The target was the protein component of ribonuclease P from Campylobacterota, part of the enzyme that matures the 5′ ends of transfer RNAs. Its site was largely helical, with hydrophobic and aromatic side chains set among charged ones.

Target sequence: MSGIKGDQIDEVYRKGRKFRSPYFTLFYLPHREGLHVSPVVSKKIAKKAVVRNLIKRRLRHLGRLYFSDGKIVVVAKRDLSGVEFQKLEEEFKKIVTKID

Starting nanobody: QVQLQESGGGLVQAGGSLRLSCVASGRTSGLKVMVWFRQAPGKERKFVAAINSGVTEYAESVKGRFTISRDNAKNTVHLQMNSLKPEDTAVYYCHSFDAKAKKDYWGKGTQVTVSS

Backbone model:
């Protein structure tokens, strides 16, 4: 189970810890029972659905690579399709070191 | 206290295959994500592939040709490289990040040269 419903996304926004980066904002809410990653990419960020889905997949994979549990909402700040993996990876590394 | 050592590089003709290995030793329990990067002469180090607990990710330029896999019993990560192209010529580095120790670990690299 990799995502969460809209009502649960609002819970993460309100109760979760907020982490800002140049590329995205990540909200983290502790949840020991599993890992739920919900990437958010608006039409304002990328007009074409295929591009939005590519960005969502990258953010979902990074979340699954670096987090073991929790409810996580990752909101893109810009079109990330051209951003190098290692730049996004470094931001995920910074965040996971702060969660424990 | 963690060492990563790559092997399996060499000279191969275009269209050929190589299998890289990265062996982790020392305090390896915190090494969750294992990543391959490569660096061509005069260029920035670039992502190739990553693996953690069955989740894999590949650079677009290698999708369908490279396969990353992990043998937990041997603390080894493999990169199977098929249909090699001259553009794949680079030093390949094994990398992992230990979030608890807050440390990045890098191998010394293994040279892959693909001749046309």
């Amino acid at each position: 189970m990799s995502g969460i419903k809209g009502d649960q996304i609002d819970e993460v926004y309100r109760k979760g810890r907020k982490f800002r980066s140049p590329y995205f904002t990540l909200f983290y809410l502790p949840h020991r029972e599993g890992l739920h990653v919900s990437p958010v990419v608006s039409k304002k960020i990328a007009k074409k659905a295929v591009v939005r889905n590519l960005i969502k997949r990258r953010l979902r994979h990074l979340g699954r690579l670096y987090f073991s549990d929790g409810k996580i909402v990752v909101v893109a700040k810009r079109d990330l399709s051209g951003v190098e993996f290692q730049k996004l990876e470094e931001e995920f590394k910074k965040i996971v070191t702060k969660i424990d | 206290q963690v060492q990563l050592q790559e092997s399996g590089g060499g000279l191969v003709q275009a269209g050929g295959s190589l299998r890289l290995s990265c062996v982790a030793s020392g305090r390896t329990s915190g090494l969750k994500v294992m990543v391959w990067f490569r660096q061509a002469p005069g260029k920035e180090r670039k992502f190739v592939a990553a693996i953690n607990s069955g989740v894999t990710e590949y650079a677009e330029s290698v999708k369908g040709r490279f396969t990353i896999s992990r043998d937990n019993a041997k603390n080894t990560v493999h990169l199977q490289m098929n249909s090699l192209k001259p553009e794949d010529t680079a030093v390949y580095y094994c990398h992992s990040f230990d979030a608890k120790a807050k440390k990045d670990y890098w191998g010394k690299g293994t040279q892959v040269t693909v001749s046309s």

All structures and effects described here were predicted by modelling, and none was checked by experiment. Numbering is sequential along each chain, without an antibody scheme.

The nanobody's CDR2 lay against target His61, Arg64 and Leu65, and its CDR1 against Leu65 and Tyr66. Its framework met target Glu84, Phe85 and Gln86, while CDR3 reached Lys93 and Thr97. Each mutant was made from the best nanobody so far, called the parent, and compared with it.

Changing Asp104 to Tyr in CDR3 was computed to be unfavorable. The aspartate had formed a salt bridge with target Lys93, whereas tyrosine only packed against it. The ion pair was apparently worth more than the new packing and the relief from nearby target Glu90.

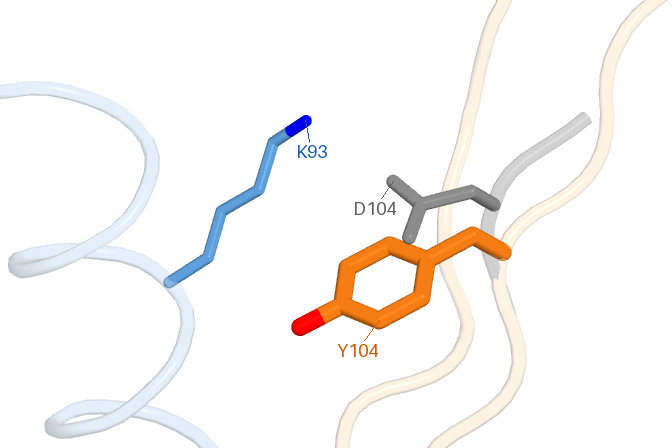
Asp104 to Tyr beside Lys93, with the old side chain gray, the new one orange and target residues blue. Each close-up shows one of several predicted models, with close polar atoms joined by dashes; a bond that most other predictions lack is treated as absent in the text.

Phe97 to Tyr, also in CDR3, underperformed in silico. The ring still rested on target Lys93 and added a hydrogen bond to Thr97, which may not have repaid the cost of stripping water from the hydroxyl.

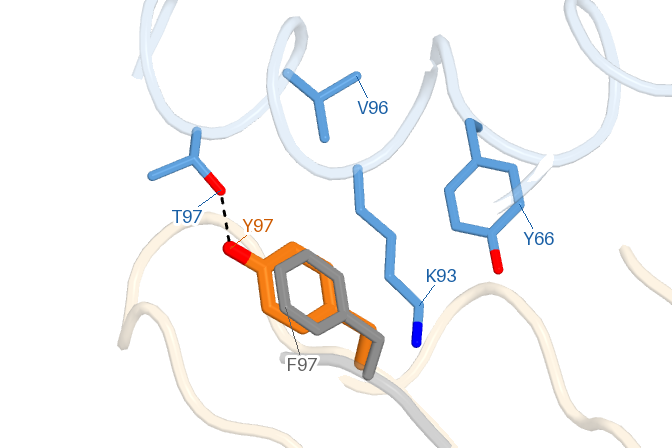
Phe97 to Tyr among target Tyr66, Lys93, Val96 and Thr97.

With Phe97 changed to Leu, predicted binding was weaker. Leucine touched target Lys93 and Thr97, but contacts shifted elsewhere, and binder Phe37 no longer packed on target Gln86. The smaller side chain may have seated this parent less well.

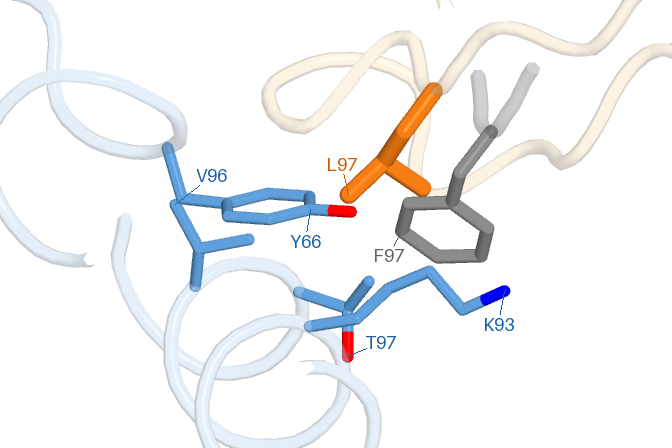
Phe97 to Leu with target Tyr66, Lys93, Val96 and Thr97.

Ile51 to Val in CDR2 was predicted to be tolerated, without a gain, and the parent was kept. Both residues merely grazed target Leu65, so the missing carbon probably mattered little.

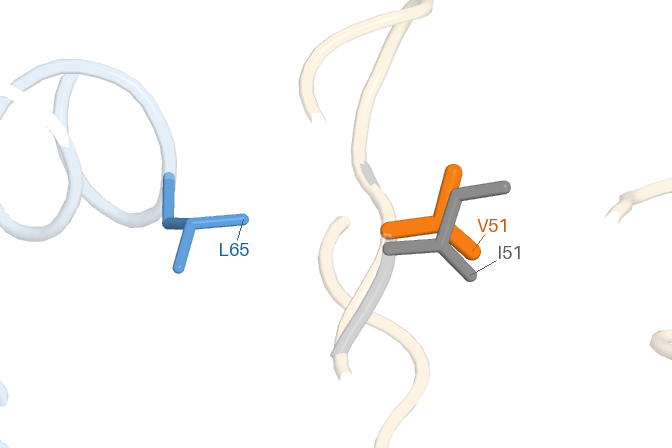
Ile51 to Val near target Leu65.

Phe97 to Ser was predicted to be severely damaging. The model could no longer place the nanobody reliably, suggesting that a small polar residue could not replace the ring lying against target Lys93.

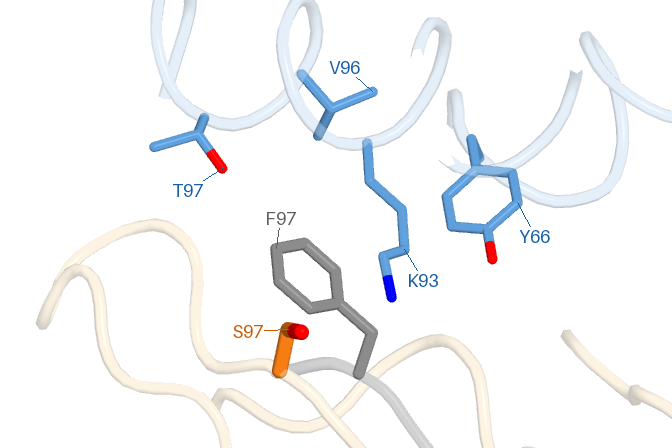
Phe97 to Ser with target Tyr66, Lys93, Val96 and Thr97.

A mutant combining Asn52 to Thr, Phe97 to Lys and Asp104 to Asn was computed to be highly unfavorable. No dependable binding mode emerged. It altered a hydrogen-bond partner of the target Leu65 backbone, and exchanged an acid for a base near target Lys93. Repulsion was plausible, but no single change could be blamed.

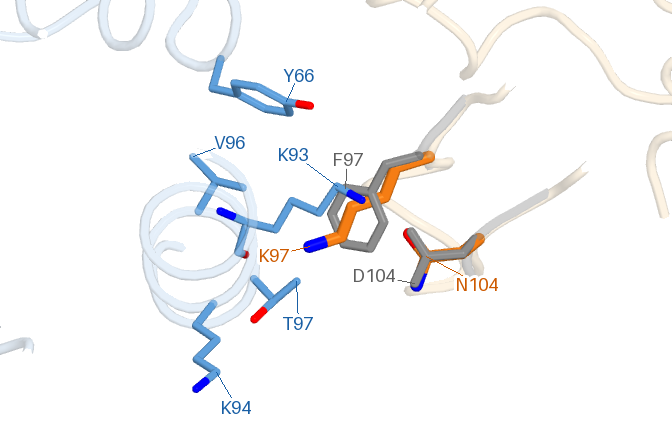
Asp104 to Asn and Phe97 to Lys, laid onto the parent's pose near target Lys93, Lys94 and Thr97.

Asn52 to Ile in CDR2 was predicted to destabilize the complex greatly. Asparagine had packed on target Leu65 and hydrogen-bonded to its backbone, a bond that isoleucine's side chain cannot make. The nanobody shifted, bringing Ile52 against target His61 and losing packing on Arg64, Leu65 and Tyr66. The amide therefore seemed to hold the loop in register.

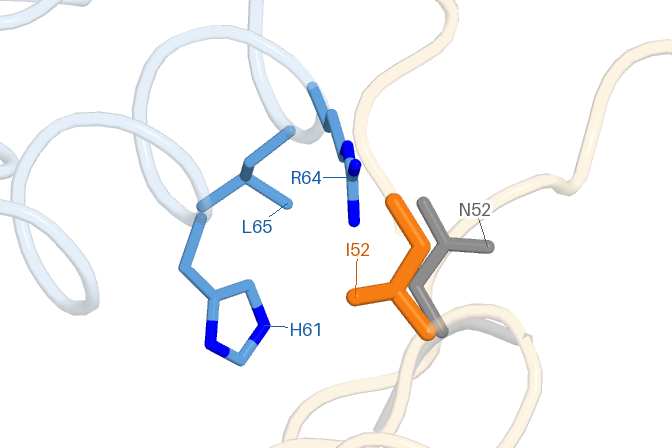
Asn52 to Ile near target His61, Arg64 and Leu65, with the old binder laid onto the new pose.

Together, Val55 to Tyr, Thr56 to Ala and Phe97 to Leu underperformed in silico. Tyr55 added packing and a hydrogen bond to target His61, while Ala56 lost a marginal contact with it. Leu97 had already been unfavorable alone, so the tyrosine's own effect remained unknown.

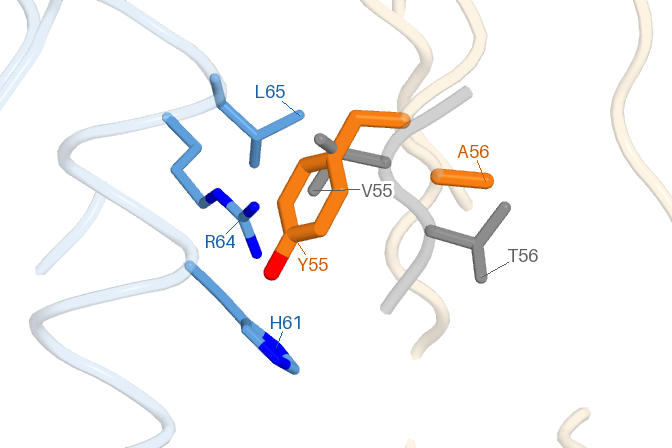
Val55 to Tyr and Thr56 to Ala beside target His61, Arg64 and Leu65.

Glu57 to Tyr in CDR2 was predicted to be advantageous, and this mutant became the parent. Tyrosine gave up a hydrogen bond to target His61, kept the packing on His61 and Phe85, and reached Arg58. A broad ring probably suited these flat side chains better than a carboxylate, which is costly to bury.

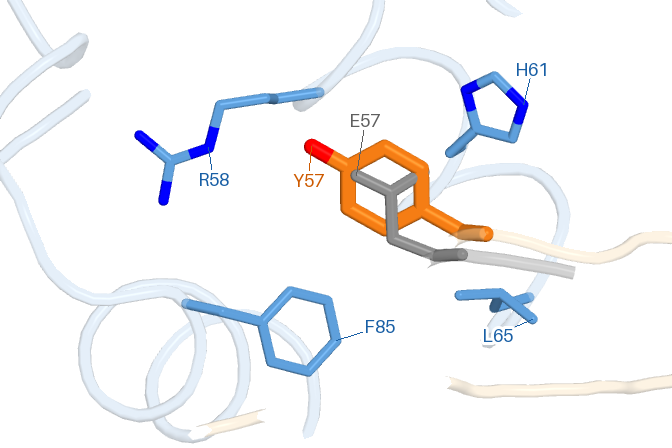
Glu57 to Tyr among target Arg58, His61, Leu65 and Phe85.

Predicted binding was stronger when Gly54 was changed to Arg, and the change was carried forward. Glycine had made no lasting contact, whereas arginine hydrogen-bonded to the backbone of target Arg64 and Phe67. Binder Asn52 also gained a bond to the target Arg64 backbone, although binder His95 lost one to target Lys93. The benefit could have come from the new bonds or from stiffening CDR2 by replacing glycine.

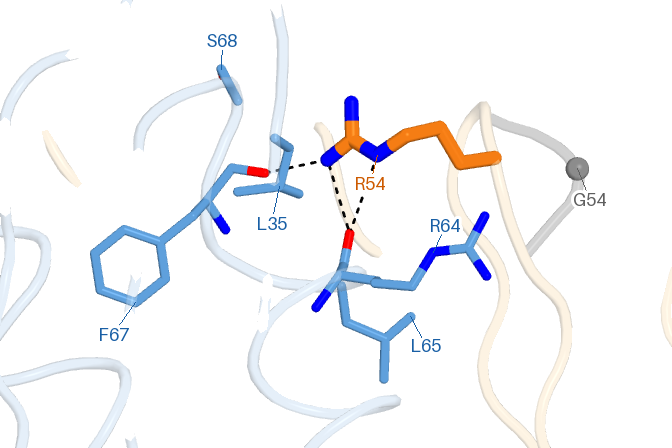
Gly54 to Arg near target Arg64, Leu65, Phe67 and Ser68.

Combining Asn52 to Arg, Tyr57 to Arg and Ala99 to Ser was predicted to be very damaging. The nanobody's position became uncertain. Ala99 had been peripheral, so the likelier causes were the loss of the amide and the ring, and the added positive charge near target Arg58 and Arg64.

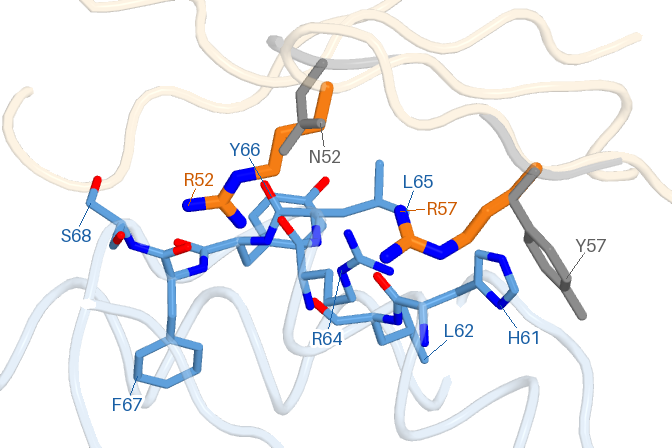
Tyr57 to Arg and Asn52 to Arg, laid onto the parent's pose near target His61, Arg64 and Leu65.

Lys102 to Arg in CDR3 left predicted binding about the same and was not adopted. Either long, basic side chain packed on target Thr97. The hydrogen bond from binder His95 to target Lys93 returned, without evident benefit.

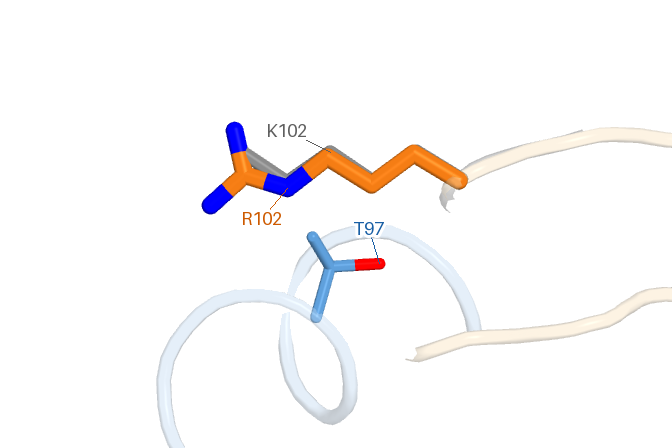
Lys102 to Arg beside target Thr97.

The mutant with Val55 to Ile, His95 to Asn and Lys102 to Arg outperformed in silico and became the parent. Ile55 extended valine's packing on target Arg64 and Leu65 to His61. Asn95, like histidine, only skimmed target Glu89 and Lys93, and Arg102 stayed on Thr97. Fuller packing at position 55 was a reasonable explanation, although that change was never isolated.

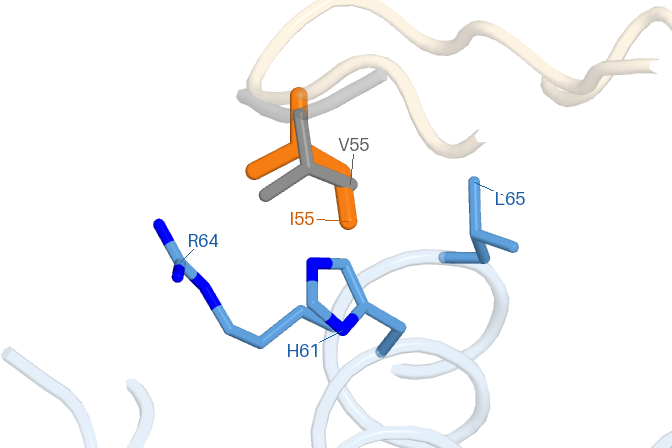
Val55 to Ile against target His61, Arg64 and Leu65.

Arg54 to Gln was computed to be neutral, so arginine was retained. In this parent it bonded to the backbone of target Phe67 and Ser68, while glutamine held no persistent contact. Those bonds thus seemed dispensable, and the earlier gain may have owed more to removing glycine.

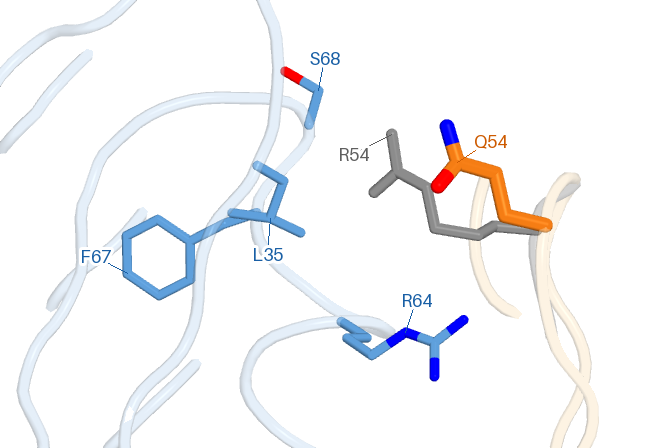
Arg54 to Gln near target Leu35, Arg64, Phe67 and Ser68.

Predicted binding was much weaker with Phe97 changed to Val. The ring had by now settled on target Lys93 and Thr97, whereas valine touched Tyr66 and Lys93. Framework packing on target Glu84 and Gln86 was also lost. Valine was probably too short to fill the space, despite being hydrophobic.

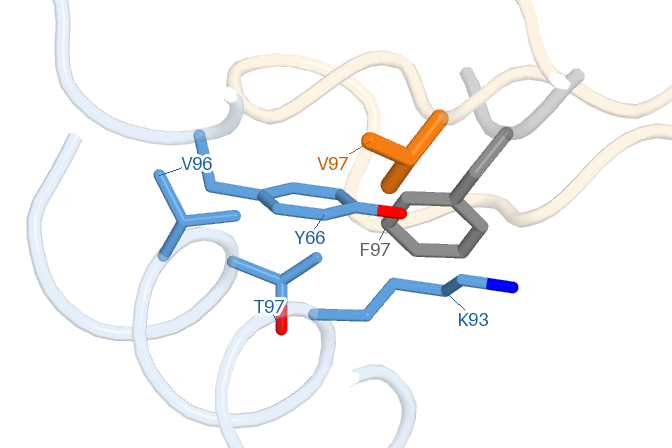
Phe97 to Val among target Tyr66, Lys93, Val96 and Thr97.

Val33 to Phe, Tyr57 to Leu and Asn95 to Gln were jointly predicted to destabilize the complex markedly. Phe33 still met target Leu65 and Tyr66, Leu57 still met His61 and Phe85, and Gln95 remained marginal. These nearly unchanged contacts did not explain the loss.

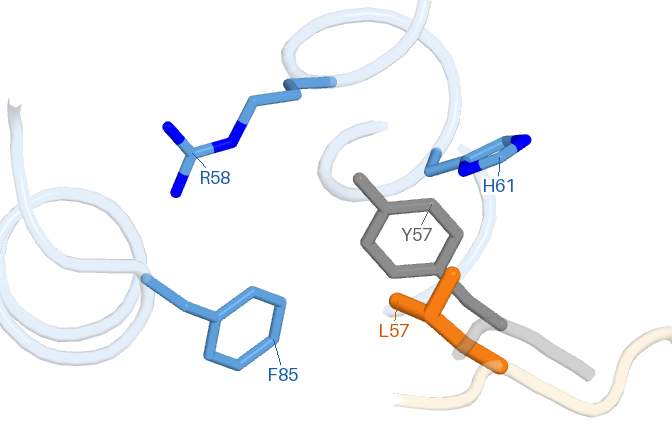
Tyr57 to Leu beside target Arg58, His61 and Phe85.

A mutant carrying Val35 to Arg, Arg54 to Lys and Thr56 to Val was computed to be unfavorable. Arg35 gained a hydrogen bond to target Tyr66 and a salt bridge with Glu89, but came close to the like-charged Lys93. Lys54 kept only the backbone bond to target Ser68, and Val56 remained peripheral. Crowding a new charge into the interface may have cost more than it earned.

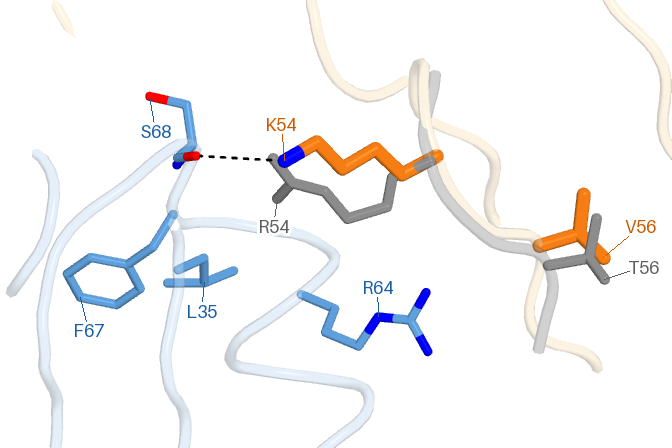
Arg54 to Lys and Thr56 to Val, with target Arg64, Phe67 and Ser68.

Phe97 to Leu, made in this later parent, was predicted to be tolerated, with no improvement, and phenylalanine was kept. Leucine spanned target Tyr66, Lys93 and Thr97. The framework shifted much as it had with valine, which suggests that leucine's longer reach made the difference. The contacts did not show why leucine had been costly in the starting nanobody.

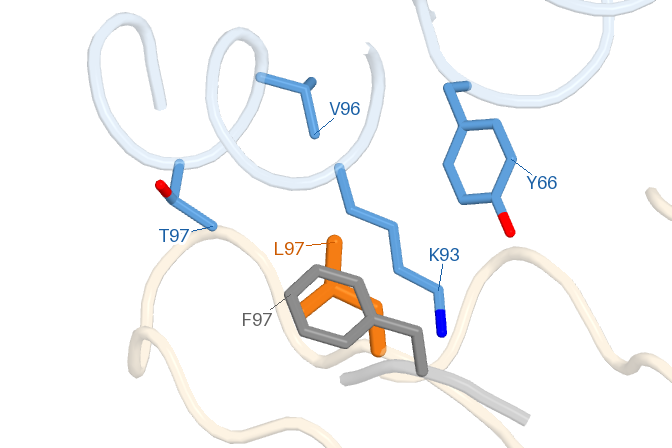
Phe97 to Leu in the later parent, with target Tyr66, Lys93, Val96 and Thr97.

The best design carried Gly54 to Arg, Val55 to Ile, Glu57 to Tyr, His95 to Asn and Lys102 to Arg. It far outperformed the starting nanobody in silico, and its interface was modelled with confidence.

Final nanobody: QVQLQESGGGLVQAGGSLRLSCVASGRTSGLKVMVWFRQAPGKERKFVAAINSRITYYAESVKGRFTISRDNAKNTVHLQMNSLKPEDTAVYYCNSFDAKARKDYWGKGTQVTVSS

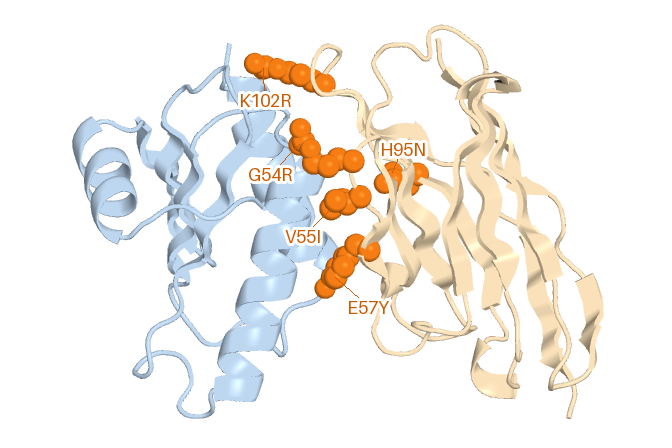
The final complex, with the target pale blue, the binder pale orange and side chains that differ from the start as orange spheres.

Overall, the predictions favored a binder that covered target His61, Leu65 and Phe85 closely. In CDR2 this meant Tyr57, probably helped by Ile55, with Asn52 bonding to the backbone of target Arg64 and Leu65. Binder position 54 did better with arginine than glycine, and accepted glutamine. Against target Lys93, the predictions favored an acid at binder position 104 and a large nonpolar residue at 97, most dependably phenylalanine. Binder Val33 on target Leu65 and Tyr66, and framework contacts with target Glu84 to Gln86, completed the interface. The changes to avoid were small or polar residues at 97, loss of the amide at 52 or the acid at 104, and, less certainly, new positive charge beside the target's basic residues.